User: What is the target, and where does the binder sit on it?

Model: It is an HNH endonuclease family protein from Nocardia nova, possibly a single domain. The site is mostly helical, with hydrophobic patches among many arginines.

User: Here are the sequences.

Target: MPRAPRKCPAEGCETRITGRAYCPEHTEVWAGSTRGADDAEWRRVRLRVLDRDDGRCWMCRGDGADTVDHLTPKAAGGSDGLDNLAAIHDRAWPHCHRAKTALDRLAMARRWPPDRYRSAIGKLCSDLRKRREIGPR

Starting 93-residue minibinder: VDRKREILEDYYYFFLFVIDDIEDEDEAEELLREAAEVLAEDFAGLSPRQYELLERLLELFREAVRARGRGGRGRRQRRIRRAFARFARALLA

Predicted starting complex, target first:
């Protein structure tokens, strides 16, 4: 699908973007305001991953990803290396990261076998793709 | 407070995933129960009032699982959203 450029939705911003929820200057303001401390190194990593992935969410495969997910959670031993990081929707529809975060917490708390976890992640990805295609109400 | 709201919203979106996509009703109801227990653990336990509101919310999710394929989804979703807002207010106060 071709991706038409659009204006960054931040107030007063005229930067044109493709595939992202916000331009690089405003990504931190939106994505970081409720989700953690601002670390300049982590902000640079997030922007690199969003650029690498062309703003495409790894779960629903839609554009407009606004943050980065650890494929293997840090609490489960996942690294901060780029091979364990992928662009994902958090505050942007369909909120893939929020659903995944709760699934990860449940799976860890109940010590799910790896096969059960992978199956649940696959089902969640499929559902999130369908939600993206329907759109927010 | 902002972190607590984020955690709670993560569970809310997971509950919505369960009622929409876990086809087996027994499995869906078990996932709802397990996730609610872990939610309570994440908030270091709940007061009696908070548990009451959470249980009301869980009943609505269970009803949604059992009512799949029947009309009234919009009405059930509105009831769920209202019950979630009441629980969230009590939890985050």

How should I read the comparisons?

Model: All structures and binding outcomes here are computed, with none measured. Each design alters the template, the best binder so far. Substituted residues are the binder's, and the partners they touch are the target's.

User: What does p.Glu6Trp do? Glu6, in helix 1, only grazes target Arg35.

Model: Predicted binding is much weaker, and no reliable pose emerges. The bulky indole may not fit at this edge of the interface.

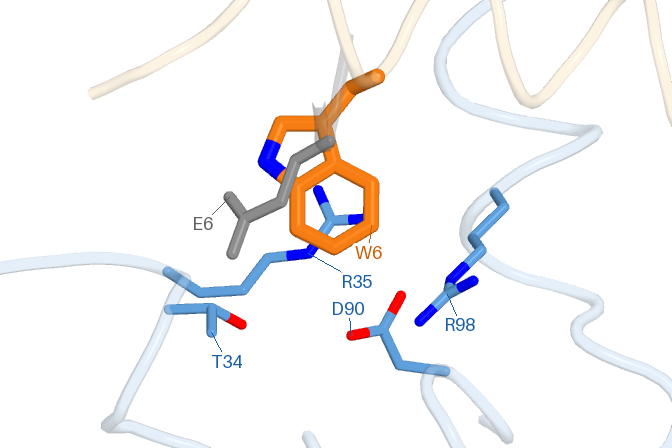
p.Glu6Trp near target Arg35 and Arg98, with the old side chain gray, the new one orange and target residues blue. In every panel, a dashed line is a polar contact in that particular model; the text follows the consensus of the predictions, so the two can differ.

User: And p.Phe14Tyr? This helix 1 ring rests against target Ala102, Leu103 and Leu106.

Model: It outperforms the template in silico and replaces it. Tyr14 keeps Ala102 and Leu103, while binder Asp10 gains a salt bridge to Arg98. The hydroxyl shows no hydrogen bond, so the benefit may be indirect.

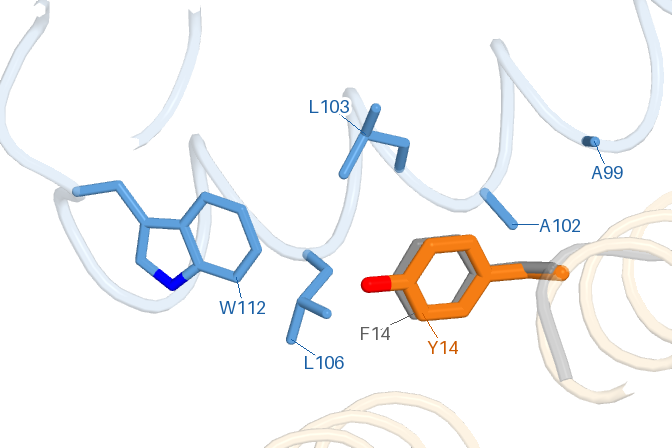
p.Phe14Tyr with target Ala102, Leu103 and Leu106.

User: Glu9 in helix 1 forms a salt bridge with target Arg98. What about p.Glu9Arg?

Model: Predicted binding is stronger, so Arg9 joins the template. It lies against Arg98 despite their like charges, and binder Asp10 loses its bridge. Arginines can stack, but the contacts do not clearly explain the gain.

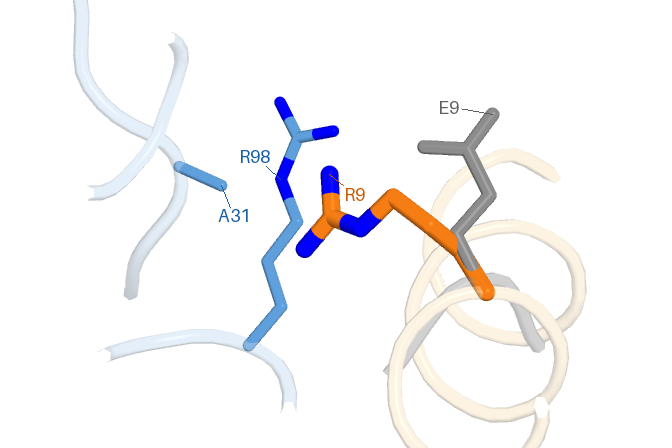
p.Glu9Arg with target Ala31 and Arg98.

User: How does p.Glu34Asp fare? Glu34, in helix 2, touches target Arg110, hydrogen-bonds to Trp112 and pairs with Arg116.

Model: This design underperforms in silico. Asp34 forms salt bridges with Arg110 and Arg116 but loses Trp112, suggesting that reach matters as well as charge.

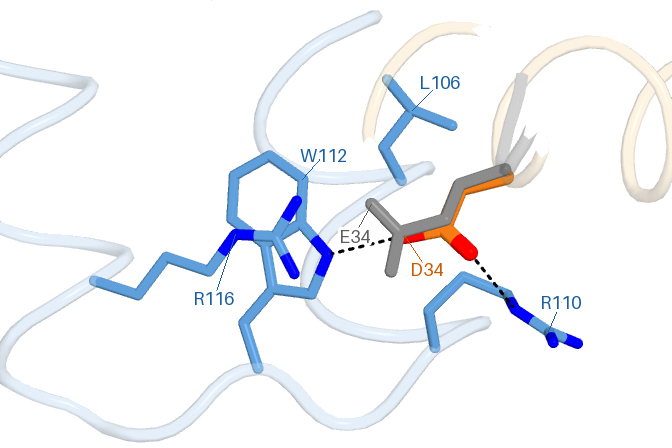
p.Glu34Asp with target Arg110, Trp112 and Arg116.

User: What about p.Arg33Glu, at a helix 2 position with no lasting target contact?

Model: Predicted binding is essentially unchanged, and the template stays. Glu33 finds no partner either, and binder Asp20 loses its bridge to Arg131 without evident cost.

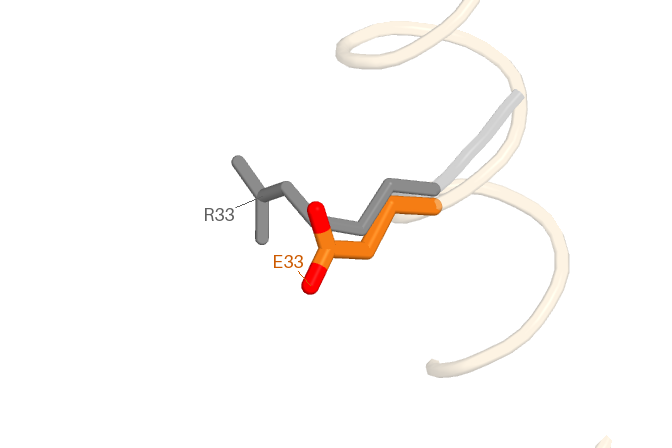
p.Arg33Glu, with no target residue near enough to draw.

User: Asp10 in helix 1 lies against target Arg98, Thr101 and Ala102. What follows from p.Asp10Phe?

Model: It underperforms badly in silico, with no dependable placement. A large ring probably crowds a spot close to the target helix.

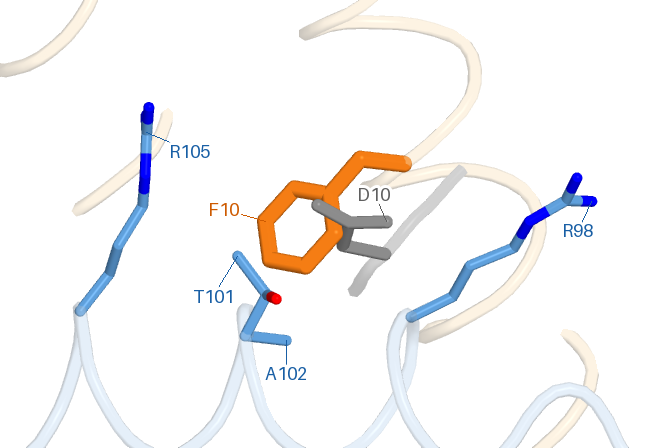
p.Asp10Phe with target Arg98, Thr101 and Ala102.

User: Consider p.Asp2Arg+p.Val18Leu+p.Phe61Leu. In helix 1, Asp2 has no regular partner and Val18 brushes target Leu124 and Asp127. Phe61, in helix 3, stays off the target.

Model: Predicted binding is far weaker, and the pose is uncertain. The leucines might disturb the binder's own packing, but no substitution can be singled out.

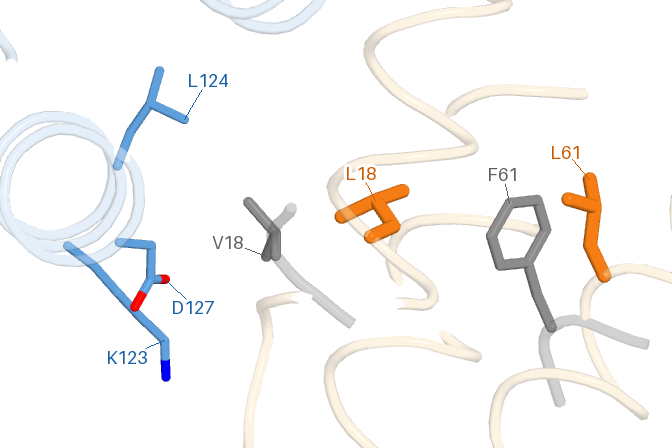
p.Val18Leu+p.Phe61Leu near target Lys123, Leu124 and Asp127.

User: And p.Asp2Arg+p.Asp21Ser+p.Tyr51Gln? Asp21, in helix 1, pairs with target Lys130 but presses against the like-charged Asp127. Asp2 and helix 3's Tyr51 make no lasting contact.

Model: This design outperforms the template by a wide margin in silico, and all three substitutions carry forward. Ser21 hydrogen-bonds to Asp127, while Arg2 and Gln51 stay clear of the target. Binder Tyr14 regains Leu106 and Phe17 gains Lys123 and Leu124, though some other helix 1 contacts lapse. Trading repulsion for a hydrogen bond is a plausible cause, but Ser21 is not tested alone.

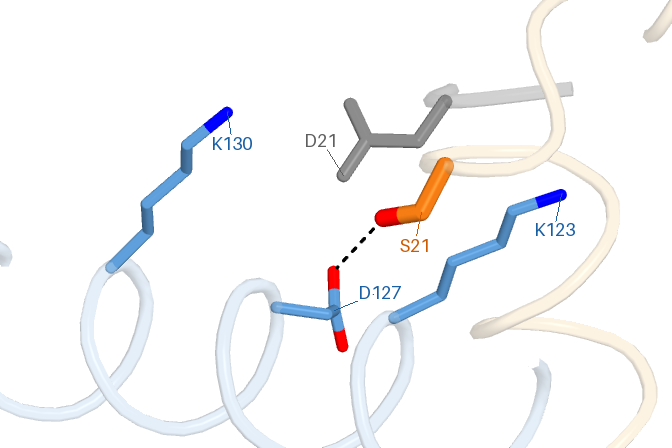
p.Asp21Ser with target Lys123, Asp127 and Lys130.

User: What about p.Arg9Gln+p.Tyr11Phe+p.Phe17Leu, all in helix 1? Arg9 touches target Arg98, Tyr11 touches Ala102, and Phe17 covers Lys123, Leu124 and Asp127.

Model: Predicted binding is much weaker. Gln9 only skims Arg98, Phe11 adds Arg105, and Leu17 leaves Lys123 while reaching Leu128 and Arg131. The binder shifts, losing Ser21's hydrogen bond and some Glu34 packing. Removing the ring at 17 may unseat it, though the effects are entangled.

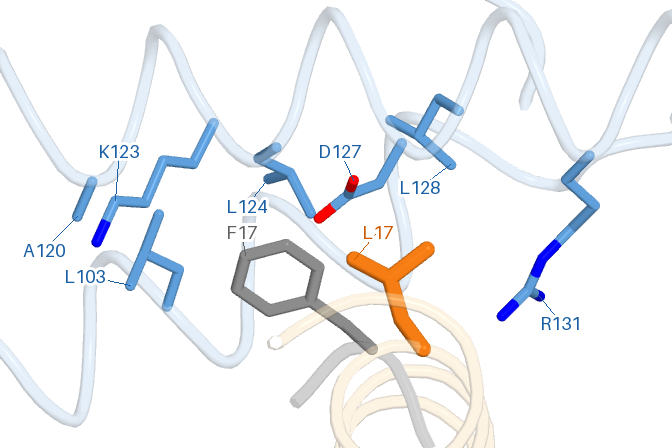
p.Phe17Leu with target Lys123, Leu124, Asp127, Leu128 and Arg131.

User: Tyr14 now meets target Ala102, Leu103 and Leu106. How does p.Tyr14Leu compare?

Model: The two are about level in silico, so Tyr14 stays. Leu14 retains Ala102 and Leu103, suggesting that this hydrophobic patch does not require a ring.

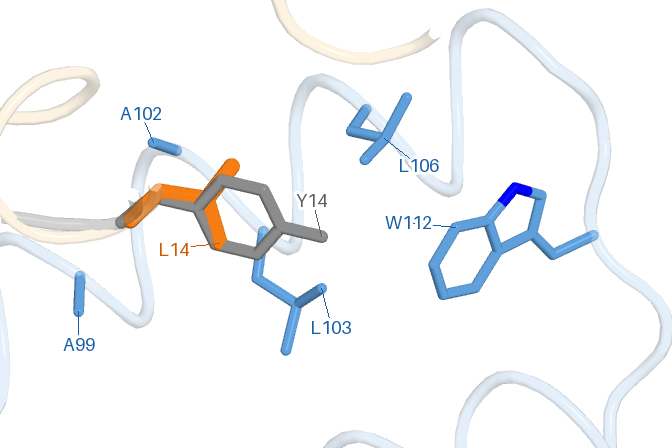
p.Tyr14Leu with target Ala102, Leu103 and Leu106.

User: Take p.Glu27Asn+p.Glu34Tyr+p.Glu41Lys. These helix 2 glutamates pair with target Lys123, Arg116 and Arg110 respectively, and Glu34 also touches Leu106 and Arg110.

Model: The design underperforms severely in silico and has no trustworthy pose. Removing acids and adding a lysine probably spoils the charge match with this basic surface, though each substitution's share is unknown.

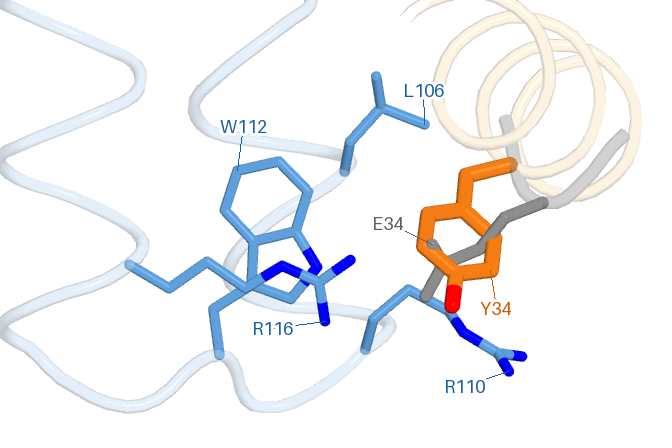
p.Glu34Tyr with target Leu106, Arg110 and Arg116.

User: What about p.Glu34Gly alone, at that position beside target Leu106, Arg110 and Arg116?

Model: Predicted binding is weaker. Gly34 hardly reaches Leu106 or Arg110, and the Arg116 bridge disappears. As with aspartate, lost reach is a likely cause, and glycine may also loosen the helix.

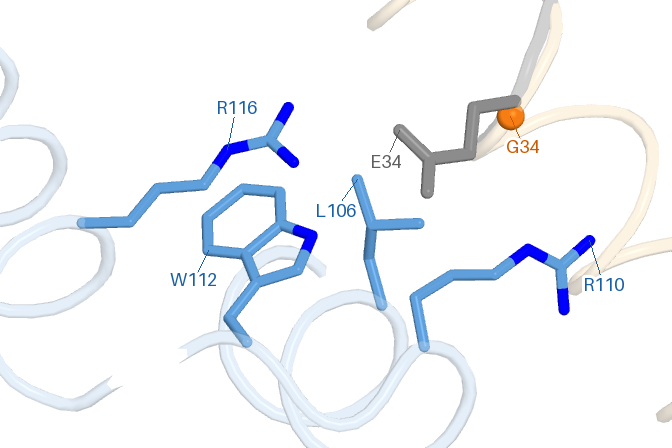
p.Glu34Gly with target Leu106, Arg110 and Arg116.

User: Tyr13 in helix 1 lies against target His95, Arg98 and Ala99. What does p.Tyr13Leu do?

Model: Predicted binding is far weaker, with no convincing pose. A branched, nonpolar side chain may suit this partly polar spot poorly, but that is conjecture.

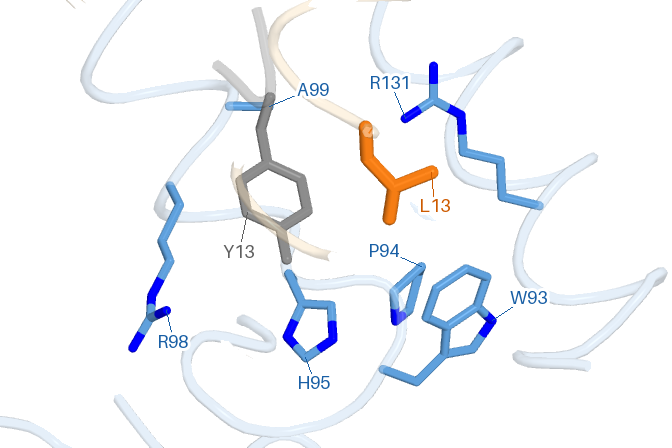
p.Tyr13Leu with target His95, Arg98 and Ala99.

User: And p.Tyr13Gln+p.Asp42Tyr+p.Arg73Asp? Tyr13 has those same partners, helix 2's Asp42 pairs with target Arg105, and helix 4's Arg73 sits near Arg131 and Arg137.

Model: It underperforms the template in silico. Gln13 keeps Arg98 and Ala99 but not His95, Tyr42 just grazes Arg105, and Asp73 has no partner. Binder Glu34 also loses packing. The missing Arg105 bridge could contribute, but it is not isolated.

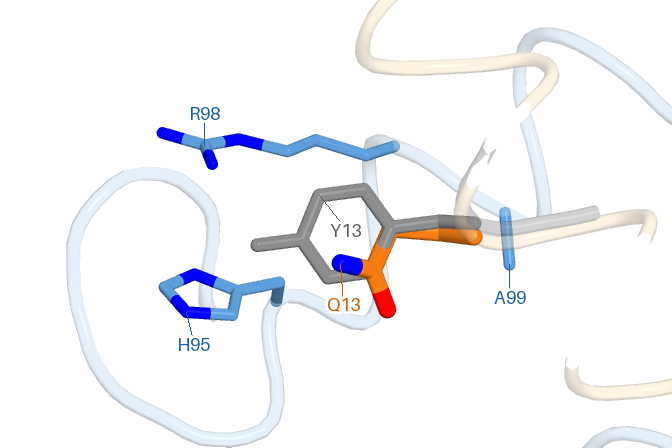
p.Tyr13Gln with target His95, Arg98 and Ala99.

User: Asp10 currently touches target Arg98 and Thr101. How about p.Asp10Ala?

Model: Predicted binding is weaker. Ala10 touches Thr101 and Ala102 but lets go of Arg98, and binder Glu34 slips from Leu106 and Arg110. Together with the phenylalanine result, this suggests a preference for a compact polar or acidic residue.

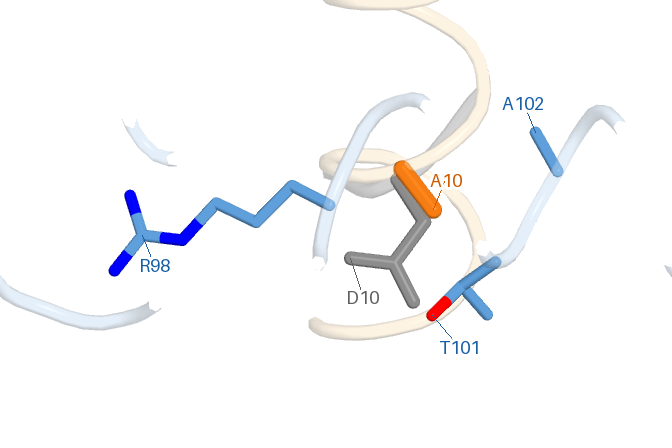
p.Asp10Ala with target Arg98, Thr101 and Ala102.

User: What does p.Tyr11Phe do by itself? Tyr11 touches target Ala102.

Model: It matches the template in silico and is not adopted. Phe11 keeps Ala102 and adds Arg105, so the hydroxyl looks dispensable. The earlier loss in combination therefore points more toward Gln9 or Leu17.

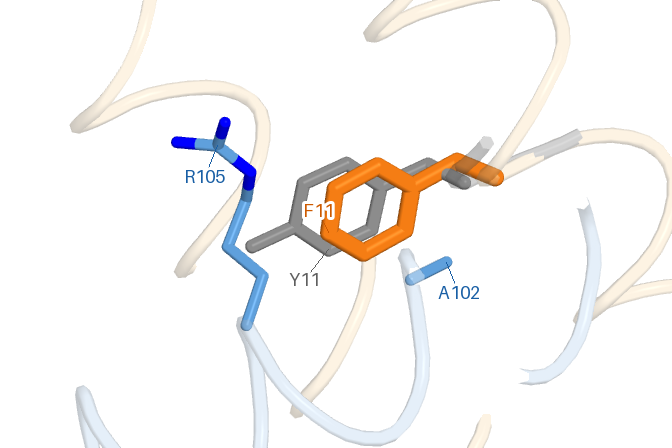
p.Tyr11Phe with target Ala102 and Arg105.

User: Consider p.Ile7Gly+p.Arg9Gln+p.Asp10Tyr in helix 1. Ile7 leans on target Arg105, Arg9 on Arg98, and Asp10 on Arg98 and Thr101.

Model: Predicted binding is much weaker, and the binder cannot be placed reliably. Tyr10 may crowd the target as Phe10 seems to, though the other substitutions could also contribute.

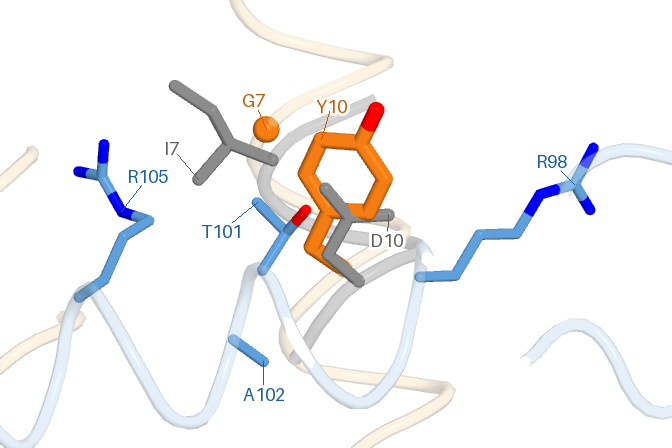
p.Ile7Gly+p.Asp10Tyr with target Arg98, Thr101, Ala102 and Arg105.

User: What about p.Tyr13Ser, replacing the ring beside target His95, Arg98 and Ala99?

Model: Predicted binding holds about steady, and Tyr13 remains. Ser13 touches Arg98 and Ala99 without His95. The ring appears optional, so leucine's result more likely reflects its shape or lack of polarity.

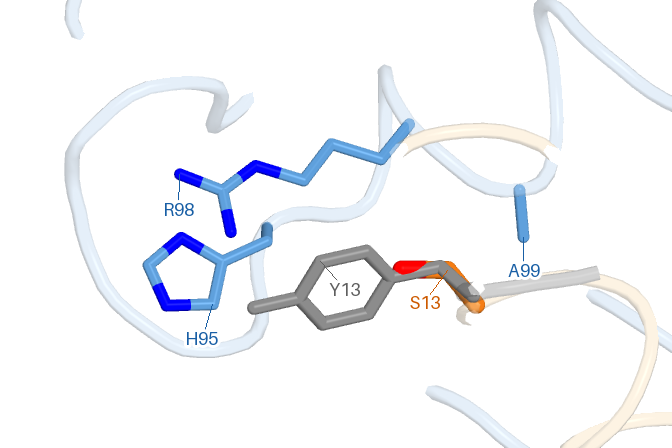
p.Tyr13Ser with target His95, Arg98 and Ala99.

User: And p.Arg73Gln? Arg73 sits near the like charges of target Arg131 and Arg137.

Model: There is little difference in silico, so the template is retained. Gln73 makes no lasting contact, suggesting that any repulsion here costs little.

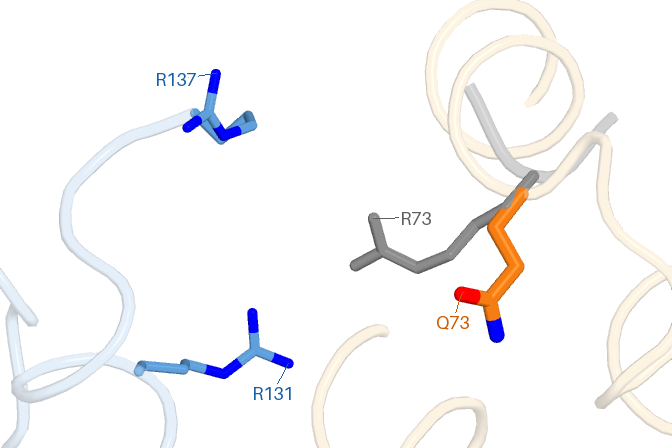
p.Arg73Gln with target Arg131 and Arg137.

User: Which design is best overall?

Model: The one carrying p.Asp2Arg+p.Glu9Arg+p.Phe14Tyr+p.Asp21Ser+p.Tyr51Gln. Its predicted binding is far stronger than the starting binder's, with a confidently modelled interface.

Its sequence is: VRRKREILRDYYYYFLFVIDSIEDEDEAEELLREAAEVLAEDFAGLSPRQQELLERLLELFREAVRARGRGGRGRRQRRIRRAFARFARALLA

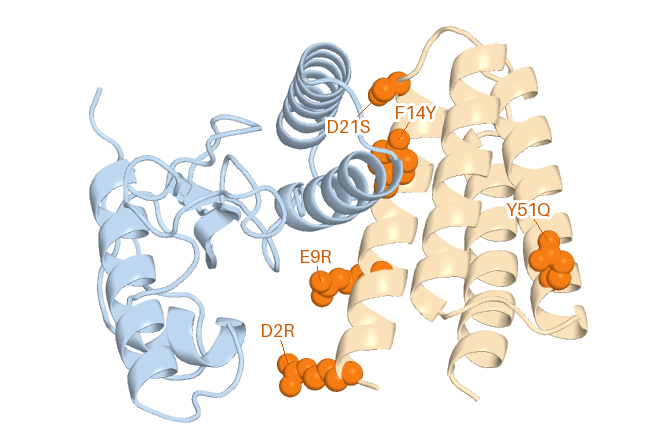
The final complex, with the target pale blue, the binder pale orange and side chains that differ from the start as orange spheres.

User: What does this target want from a binder?

Model: The predictions favor an interface carried by binder helices 1 and 2. In helix 1, they favor compact Asp10 beside target Arg98 and Thr101, and tyrosine or leucine at 14 over Ala102 and Leu103. Arginine beats glutamate at 9, tyrosine or phenylalanine serves at 11, and tyrosine or serine at 13. Phe17 over target Leu124 and neutral Ser21 beside Asp127 also look favorable, though the evidence comes only from combined substitutions.

In helix 2, they favor acids facing the target's basic residues, most clearly Glu34, long enough to touch Leu106 and pair with Arg116. The best model also pairs binder Glu27 with Lys123, Glu37 and Glu41 with Arg110, and Asp42 with Arg105, while binder Leu31 and Val38 cover target Trp112 and Leu106.

The predictions argue against tryptophan at 6, a ring or alanine at 10, leucine at 13, shortening Glu34, and removing several helix 2 acids together.